An asparagine flanked by isoleucines and a leucine marked the helical site on a hemerythrin family protein against which this nanobody was designed. All structures and binding outcomes described here were computed, not measured.

Target sequence: MAILWNKSLEIGNTLIDEQHKKLFEKADQLFEAGKQGKSKEYIIQLFDFMDDYAKTHFRDEEKYMLSINYPEYNQQKQMHESFIQKLSDLRQEYEKAGANITVIIGANQFILDWLINHISNADRKIGEYARKIKD

Starting nanobody: EVQLQESGGGLVQAGGSLRLSCAASGSIANYNLLGWYRQAPGKQREVVAVILIFDYLAYVDSVKGRFTISRDNAKNTVYLQMNSLKPEDTAVYYCNVRPLYRGGRDEWGKGTLVTVSS

Modelled complex:
């Protein structure tokens, strides 16, 4: 396992923290599909996983941000919209070129940008704000 | 920063096999990409095989079924098993590591020459 969930990633909302943890667990499940070495299956499972994640997680996270009057709600919502657009762009590249190595590397970078840049940085700031308003 | 040292290149006849090794000076457990690239004379460097997140393996079409990328985390080593070699596989082969966390840059080895005679 290359990417590990840990408590320092928690934002203090039980529902959202469980969804982030499940994201990391789902990432580990993609590990088994990747071990079979079938690029098409990896890409399809990635798209299905991220599409399902976006439908559920973004809705719940945006609702949470509104419930605490998070001042950068619009910026976070823009990040969620950009994620959906980038996923759509990857699907188009896959449909044009198939599951070639360049498309696979692009998909790999998309997952890492999401896990590292969004959850570890942008979502952590939501938790920092929530802790501040409790004081 | 990880330093990379390739070995295992050489001259081989078409249809033969070679095993390339890339020893890393540090841990390769936390990676975005572990890979082999190659550069033939007068051409741009191209990707050959990669290990991606979740240990997903991907290959350029021209080597599928002939080349196998693998790793040994305990030895901090990445391998490329090359079977059924063709003259068009002749190139300098480079090991590449892209760190998982931001702030890191790709690290490259100095390359090992593979020559496949017809």
């Amino acid at each position: 396992m290359a990417i590990l969930w840990n408590k320092s990633l928690e934002i203090g909302n039980t529902l959202i923290d469980e969804q982030h943890k499940k994201l990391f667990e789902k990432a580990d499940q993609l590990f088994e599909a990747g071990k079979q070495g079938k690029s098409k299956e990896y890409i399809i499972q990635l798209f299905d996983f991220m599409d399902d994640y976006a439908k559920t997680h973004f809705r719940d996270e945006e609702k949470y941000m509104l419930s605490i009057n998070y001042p950068e709600y619009n910026q976070q919502k823009q990040m969620h919209e950009s994620f959906i657009q980038k996923l759509s762009d990857l699907r188009q590249e896959y449909e044009k070129a198939g599951a070639n190595i360049t498309v696979i590397i692009g998909a790999n970078q998309f997952i890492l940008d999401w896990l590292i840049n969004h959850i570890s940085n942008a979502d952590r700031k939501i938790g920092e704000y929530a802790r501040k308003i409790k004081d | 920063e990880v330093q990379l040292q390739e070995s295992g290149g050489g001259l081989v006849q078409a249809g033969g096999s070679l095993r390339l090794s890339c020893a890393a000076s540090g841990s390769i457990a936390n990676y975005n990409l572990l890979g082999w690239y190659r550069q033939a004379p007068g051409k741009q460097r191209e990707v050959v095989a990669v290990i991606l997140i979740f240990d997903y393996l991907a290959y350029v079409d021209s080597v599928k079924g002939r080349f196998t990328i693998s790793r040994d985390n305990a030895k901090n080593t990445v391998y490329l098993q090359m079977n059924s070699l063709k003259p068009e596989d002749t190139a300098v082969y480079y090991c590449n590591v892209r760190p998982l966390y931001r702030g890191g840059r790709d690290e490259w080895g100095k390359g090992t020459l593979v020559t496949v005679s017809s």

Residues are numbered sequentially along each chain, not by an antibody scheme. In the starting model, that asparagine, target Asn108, formed hydrogen bonds with binder Asn32 and the backbone of binder Ile53. Binder Leu33, Val47, Val50, Leu52 and Ala58 covered a nonpolar strip formed by target Ile101, Ile104 and Ile105. In CDR2, Phe54 lay against target Phe31 and Tyr56 reached target Ser39, while CDR3 met target Gln109, Leu112 and Ile116. This design served as the first lead.

## Variant 1: Leu52→Arg, Leu57→Arg

The CDR2 replacements Leu52→Arg and Leu57→Arg ranked far worse than the starting design. Leu52 had rested on target Ile104, Ile105 and Asn108, whereas Leu57 had no steady partner. The variant could not be placed reliably, but burying a charge against the isoleucines was a likely cost.

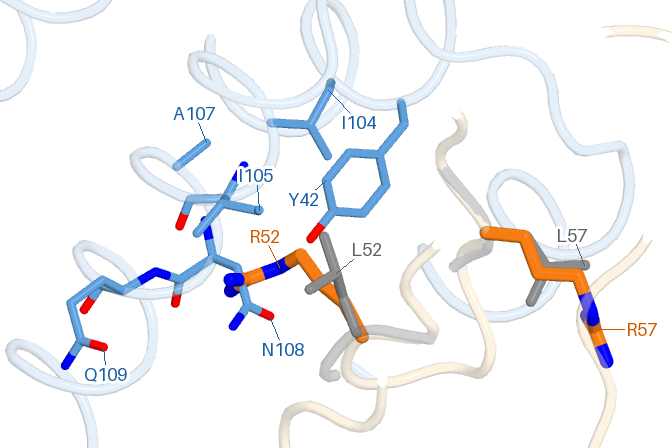
Leu52→Arg and Leu57→Arg overlaid on the earlier pose near target Ile104, Ile105 and Asn108, with old side chains gray, new ones orange and target residues blue. The close-ups each come from a single predicted structure, whose polar contacts are dashed; the discussion ignores those that don't recur across predictions.

## Variant 2: Leu33→Phe, Ile53→Gln

With Leu33→Phe and Ile53→Gln, predicted binding was about the same, so the lead stayed. Phe33 touched target Ile105 as leucine had. Gln53 kept target Leu112 but exchanged the contacts with Asn108 for a hydrogen bond to the backbone of target Met1. Elsewhere, binder Asn32 lost hydrogen bonds while Tyr56 and Val60 gained packing, so the changes may have cancelled.

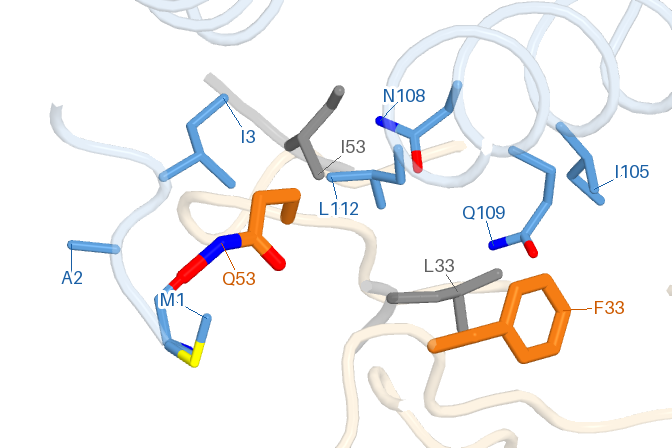
Ile53→Gln and Leu33→Phe with target Met1, Ile105, Asn108 and Leu112.

## Variant 3: Tyr56→Arg, Ala58→Lys

A variant carrying Tyr56→Arg and Ala58→Lys was predicted to bind far more weakly, and its pose was uncertain. Tyr56 had lain among target Gly34, Ser39, Tyr42 and Ile104, and the small Ala58 against target Ile101 and Ile104. Long, charged side chains probably suited this largely nonpolar area poorly.

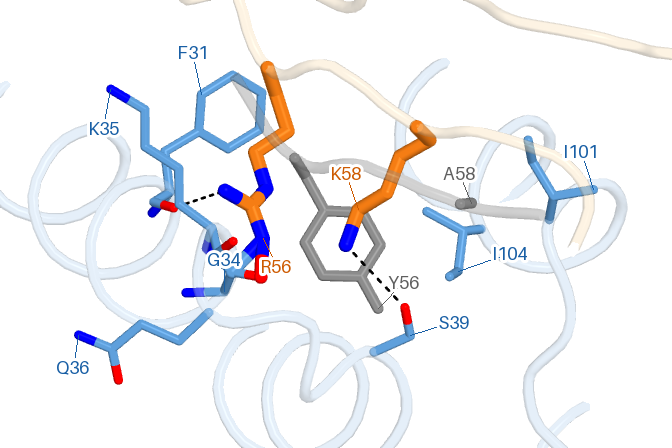
Tyr56→Arg and Ala58→Lys with target Gly34, Ser39, Ile101 and Ile104.

## Variant 4: Leu33→Phe, Tyr56→Ser

Pairing Leu33→Phe with Tyr56→Ser left the ranking essentially unchanged, and neither was kept. Phe33 again met target Ile105. Ser56 gave up most of the tyrosine's contacts but hydrogen-bonded to the backbone of target Gly34. Binder Arg102 gained contact with target Asn117, while binder Asn32 and Leu100 lost some of theirs. In this pairing, a ring at position 56 appeared dispensable.

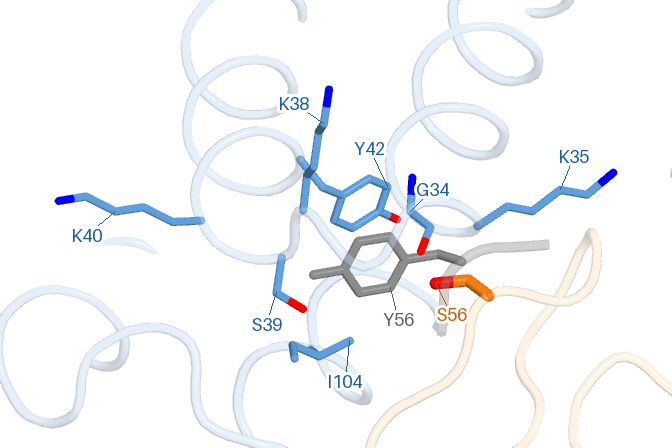
Tyr56→Ser with target Gly34, Ser39 and Tyr42.

## Variant 5: Leu52→Asn, Leu100→Met

Leu52→Asn together with Leu100→Met ranked far worse and gave no dependable pose. Asparagine is close to leucine in size but polar, a plausible mismatch for target Ile104 and Ile105. Methionine may also have disturbed the fit that Leu100 had with target Leu112 and Ile116.

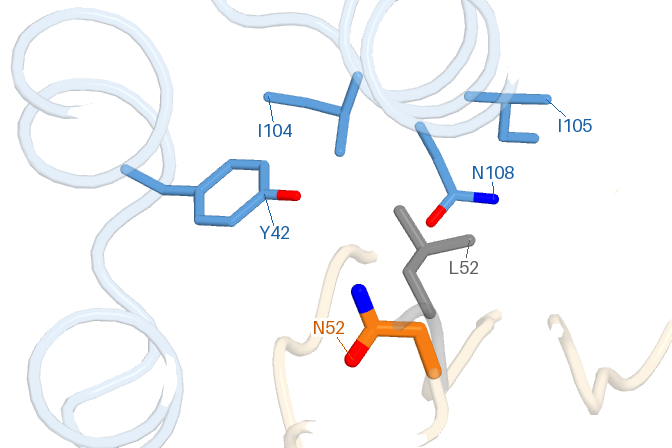
Leu52→Asn overlaid on the earlier pose near target Ile104, Ile105 and Asn108.

## Variant 6: Arg98→Lys, Tyr101→Asp

In CDR3, Arg98→Lys and Tyr101→Asp weakened predicted binding. Arg98 had hydrogen-bonded to target Gln109, and Tyr101 had only grazed target Ile116. The shorter lysine might have missed that bond, and aspartate makes a poor neighbor for isoleucine, but the model was too uncertain to confirm either idea.

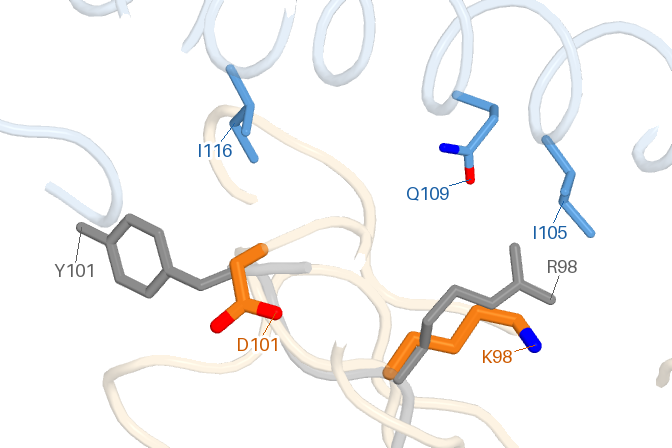
Arg98→Lys and Tyr101→Asp overlaid on the earlier pose near target Gln109 and Ile116.

## Variant 7: Leu100→Ala, Arg102→Asn

Shortening two CDR3 side chains, through Leu100→Ala and Arg102→Asn, produced a worse ranking and left the pose unresolved. Arg102 had merely brushed target Asn117, so the more obvious loss was the leucine's cover of target Leu112 and Ile116, although the two effects were not separated.

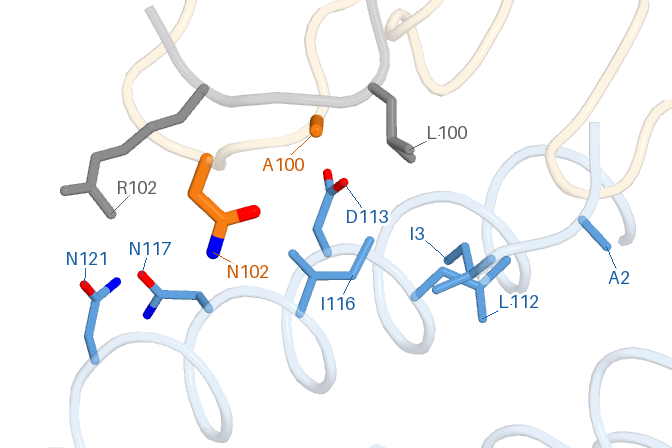
Leu100→Ala and Arg102→Asn with target Leu112, Ile116 and Asn117.

## Variant 8: Asn30→Tyr, Leu52→Arg

The combination of Asn30→Tyr and Leu52→Arg was predicted to bind far more weakly, with no trustworthy placement. Asn30, in CDR1, had made no lasting target contact. Arginine at position 52 had now fared badly alongside two different replacements, strengthening the inference that charge was unwelcome there.

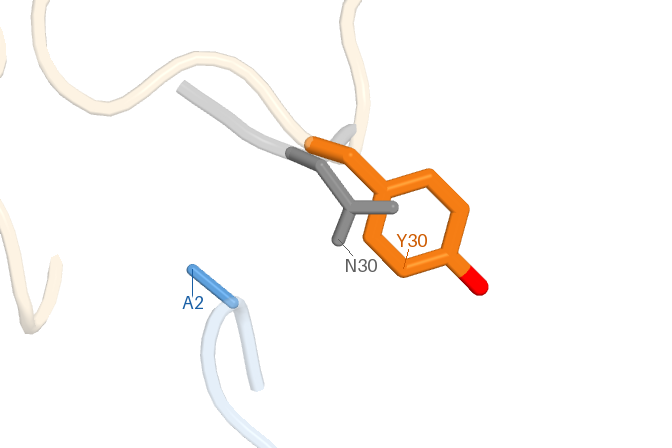
Asn30→Tyr overlaid on the earlier pose near target Ala2.

## Variant 9: Leu33→Ile, Leu100→Val

Leu33→Ile and Leu100→Val ranked far worse than the current lead. Leu33 had contacted target Ile105, and Leu100 target Leu112 and Ile116. Both new residues remained hydrophobic but branched closer to the backbone, so shape or reach may have mattered. No reliable pose was available to show how.

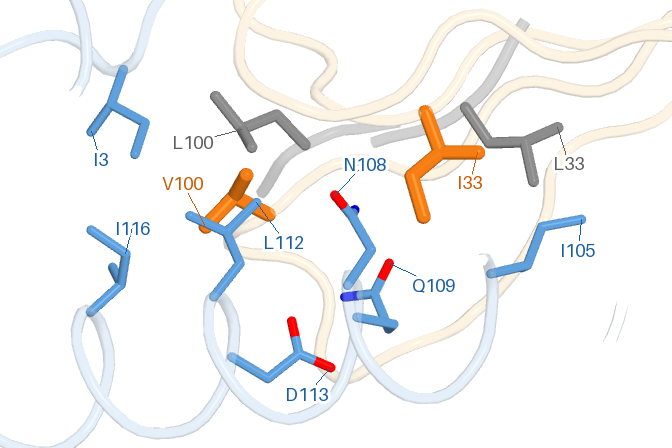
Leu100→Val and Leu33→Ile with target Ile105, Leu112 and Ile116.

## Variant 10: Tyr56→Phe, Leu57→Lys

After Tyr56→Phe and Leu57→Lys, the nanobody was expected to bind more weakly. Phenylalanine lacked the hydroxyl available for bonding to target Ser39, and lysine added charge at a position with no steady contact. Without a settled pose, neither replacement could be singled out.

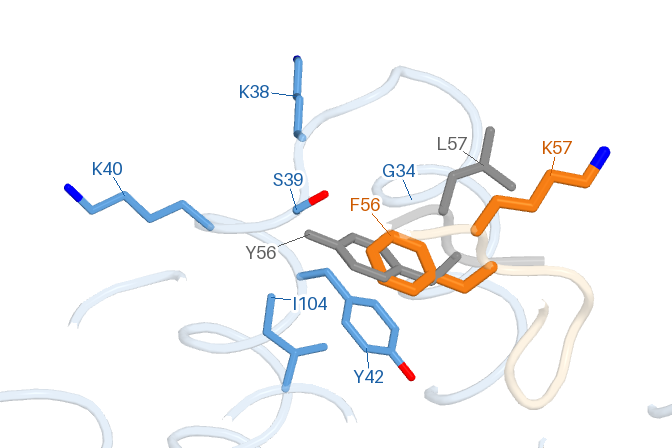
Tyr56→Phe and Leu57→Lys with target Gly34, Ser39, Lys40 and Tyr42.

## Variant 11: Tyr56→Leu, Leu57→Arg

Tyr56→Leu with Leu57→Arg ranked worse, and its contacts could not be assigned. Leucine could not reproduce the tyrosine's hydrogen bonds to target Ser39, yet variant 4 had tolerated losing them. A positive charge at position 57, in a loop near target Lys38 and Lys40, was another possible liability.

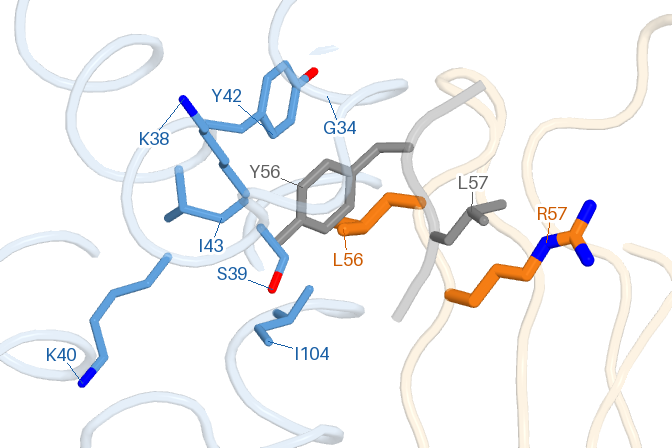
Tyr56→Leu and Leu57→Arg with target Lys38, Ser39, Lys40 and Tyr42.

## Variant 12: Ile53→Leu, Tyr59→Trp

Introducing Ile53→Leu and Tyr59→Trp lowered predicted affinity. Ile53 had sat against target Asn108 and Leu112, while Tyr59 had scarcely reached target Ile101. No convincing pose emerged, and the old contacts alone did not explain the decline.

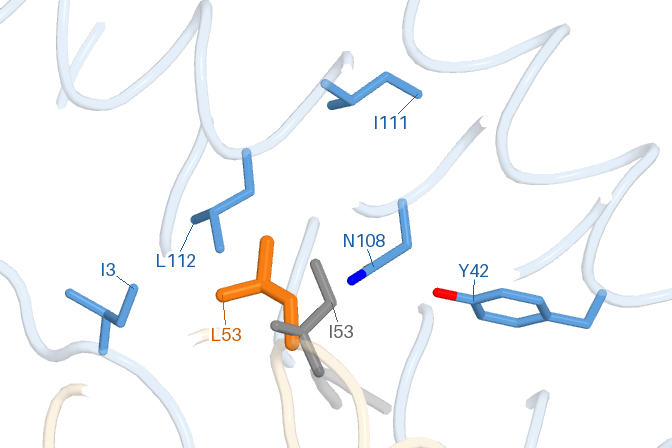
Ile53→Leu with target Ile3, Asn108 and Leu112.

## Variant 13: Phe54→Arg, Arg102→Tyr

The variant with Phe54→Arg and Arg102→Tyr was predicted to bind far more tightly and became the current lead. Phe54 had touched target Ala27 and Phe31. Arg54 stayed against Phe31 and added a salt bridge to target Asp28, showing how arginine can lie along a ring while its tip reaches an acid. Tyr102 packed against target Asn117 and Asn121, where arginine had made only glancing contact.

Binder Val60 also gained contact with target Ile101, although binder Leu52 left target Ile104 and the backbone hydrogen bonds to target Asn108 disappeared. Either replacement, or both, could have driven the improvement, and both were carried forward.

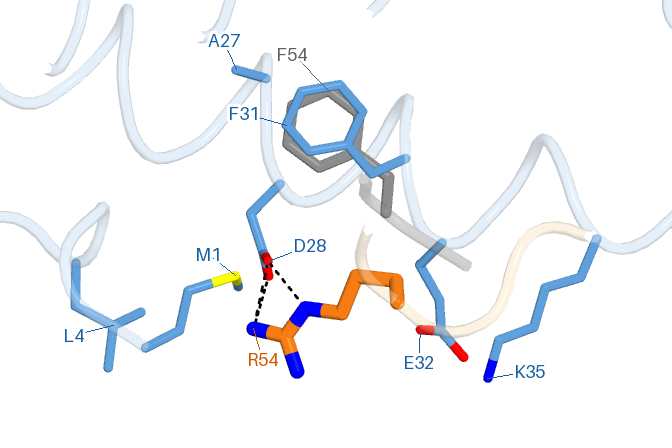
Phe54→Arg with target Ala27, Asp28, Phe31 and Glu32.

## Variant 14: Val50→Phe, Tyr59→Trp

Val50→Phe and Tyr59→Trp ranked far worse than the new lead and yielded no credible pose. Val50 had fitted against target Ile101 and Ile105, with Tyr59 at the fringe of that patch. Larger rings probably crowded an already close fit.

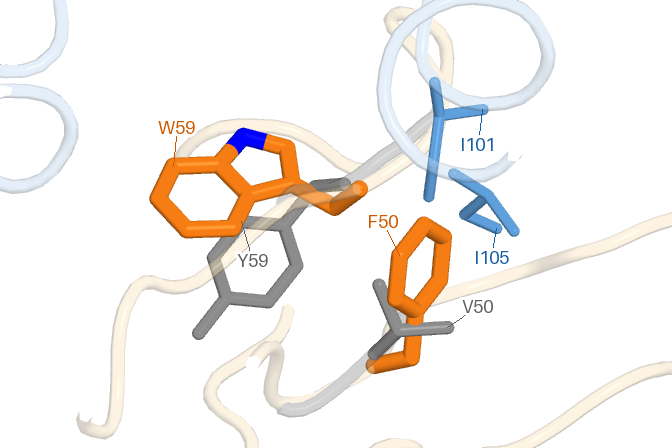
Val50→Phe and Tyr59→Trp overlaid on the earlier pose near target Ile101 and Ile105.

## Variant 15: Leu52→Val, Ile53→Phe

With Leu52→Val and Ile53→Phe, modelled binding was weaker. Val52 touched target Ile104 instead of Ile105. Phe53 kept target Phe31 but left Met1, Ile3 and Leu112 for Leu30 and Asn108. The salt bridge from binder Arg54 to target Asp28 and the hydrogen bond from binder Tyr56 to target Ser39 were lost, and new hydrogen bonds elsewhere apparently did not compensate.

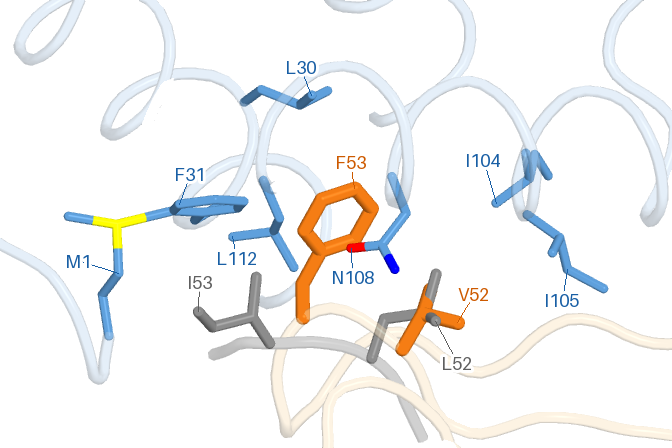
Ile53→Phe and Leu52→Val with target Leu30, Phe31, Ile104 and Asn108.

## Variant 16: Leu52→Trp, Tyr102→Phe

Leu52→Trp combined with Tyr102→Phe ranked worse. Trp52 spread from target Phe31 to Leu112 and hydrogen-bonded to Asn108, but the pose shifted, taking binder Leu33 off target Ile105 and binder Val47 off target Ile101. Phe102 made a backbone hydrogen bond to target Asp113 in place of the tyrosine's packing. The broader contact at position 52 may have come at the expense of the surrounding fit.

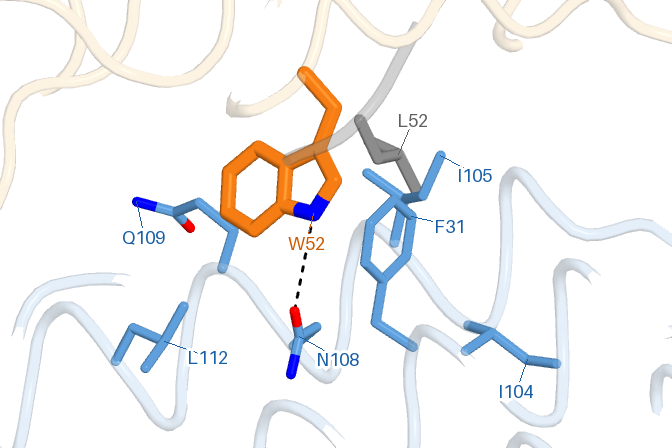
Leu52→Trp with target Phe31, Ile105, Asn108 and Leu112.

## Variant 17: Leu52→Asn, Tyr101→Arg

Predicted binding with Leu52→Asn and Tyr101→Arg was far weaker, and the complex was poorly defined. Leu52 had covered target Ile105 and Asn108, while Tyr101 had lightly touched target Ile116. As in variant 5, a polar residue at position 52 was a plausible cause, though the arginine could have contributed.

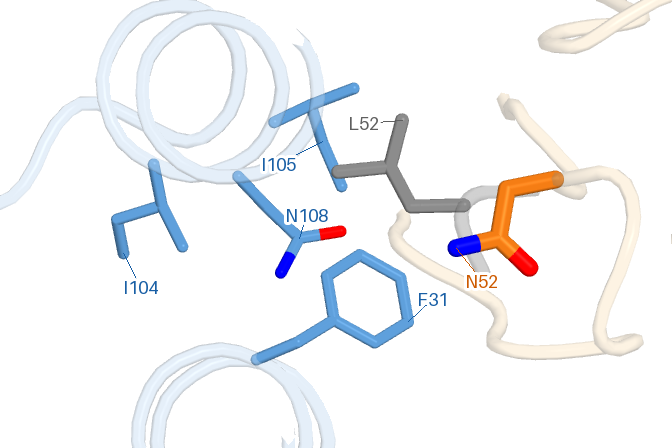
Leu52→Asn with target Phe31, Ile104, Ile105 and Asn108.

## Variant 18: Tyr56→Phe, Pro99→Gln

Tyr56→Phe with Pro99→Gln ranked better and became the current lead. Phe56 lost the hydrogen bond to target Ser39, retained Gly34, Tyr42 and Ile104, and added Lys35. Neither residue at position 99 contacted the target steadily, but removing proline may have let CDR3 settle differently. Binder Tyr101 now lay against target Asp113 and Ile116, and binder Leu100 moved from target Ile116 to Gln109. Binder Arg98 lost its bond to Gln109, and binder Ile53 left target Leu112.

The same Tyr56→Phe had ranked worse beside Leu57→Lys in the starting design, suggesting that its companion replacement or the background mattered.

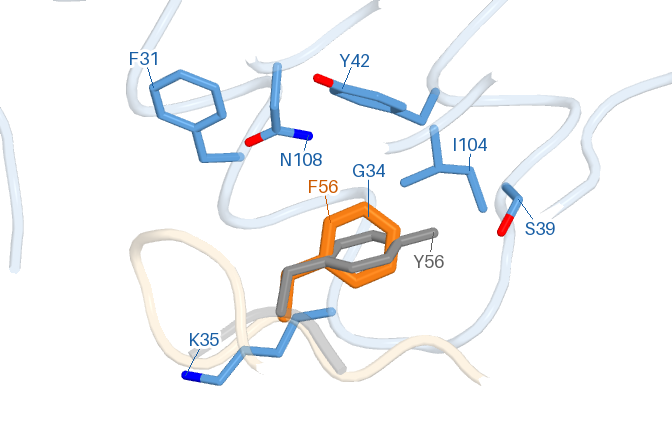
Tyr56→Phe with target Gly34, Lys35, Ser39, Tyr42 and Ile104.

## The resulting design

Variant 18 was the best overall and ranked far better than the start, with a confidently predicted interface. It carried Phe54→Arg, Tyr56→Phe, Pro99→Gln and Arg102→Tyr.

Final sequence: EVQLQESGGGLVQAGGSLRLSCAASGSIANYNLLGWYRQAPGKQREVVAVILIRDFLAYVDSVKGRFTISRDNAKNTVYLQMNSLKPEDTAVYYCNVRQLYYGGRDEWGKGTLVTVSS

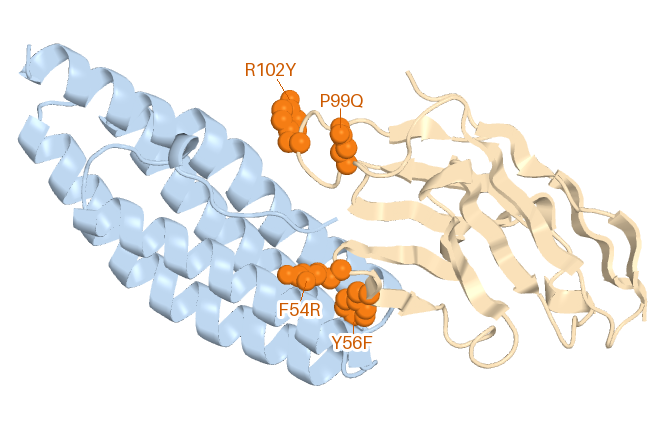
The whole final complex, with the target pale blue, the binder pale orange and side chains that differ from the start as orange spheres.

The predictions favored a closely fitted nonpolar center, with binder Leu33, Val47, Val50 and Ala58 over target Ile101 and Ile105, binder Leu52 against target Asn108, and binder Ile53 against target Met1, Ile3 and Phe31. Every variant that replaced Leu52 ranked lower, although each carried a second change. Position 33 tolerated phenylalanine.

Around that center, the favored design placed arginine at position 54, where it lay on target Phe31 and formed salt bridges with Asp28 and Glu32. Position 56 suited an uncharged residue beside target Gly34, with no apparent need to bond to Ser39. In CDR3, Leu100 met target Gln109, Tyr101 covered target Asp113 and Ile116, and the Tyr102 backbone hydrogen-bonded to target Asp113 and Asn117.

The predictions disfavored variants with positive charge at binder positions 56 to 58, extra bulk at 50 and 59, or a substitute for Leu100. Because the replacements came in pairs, each of these preferences remained an inference.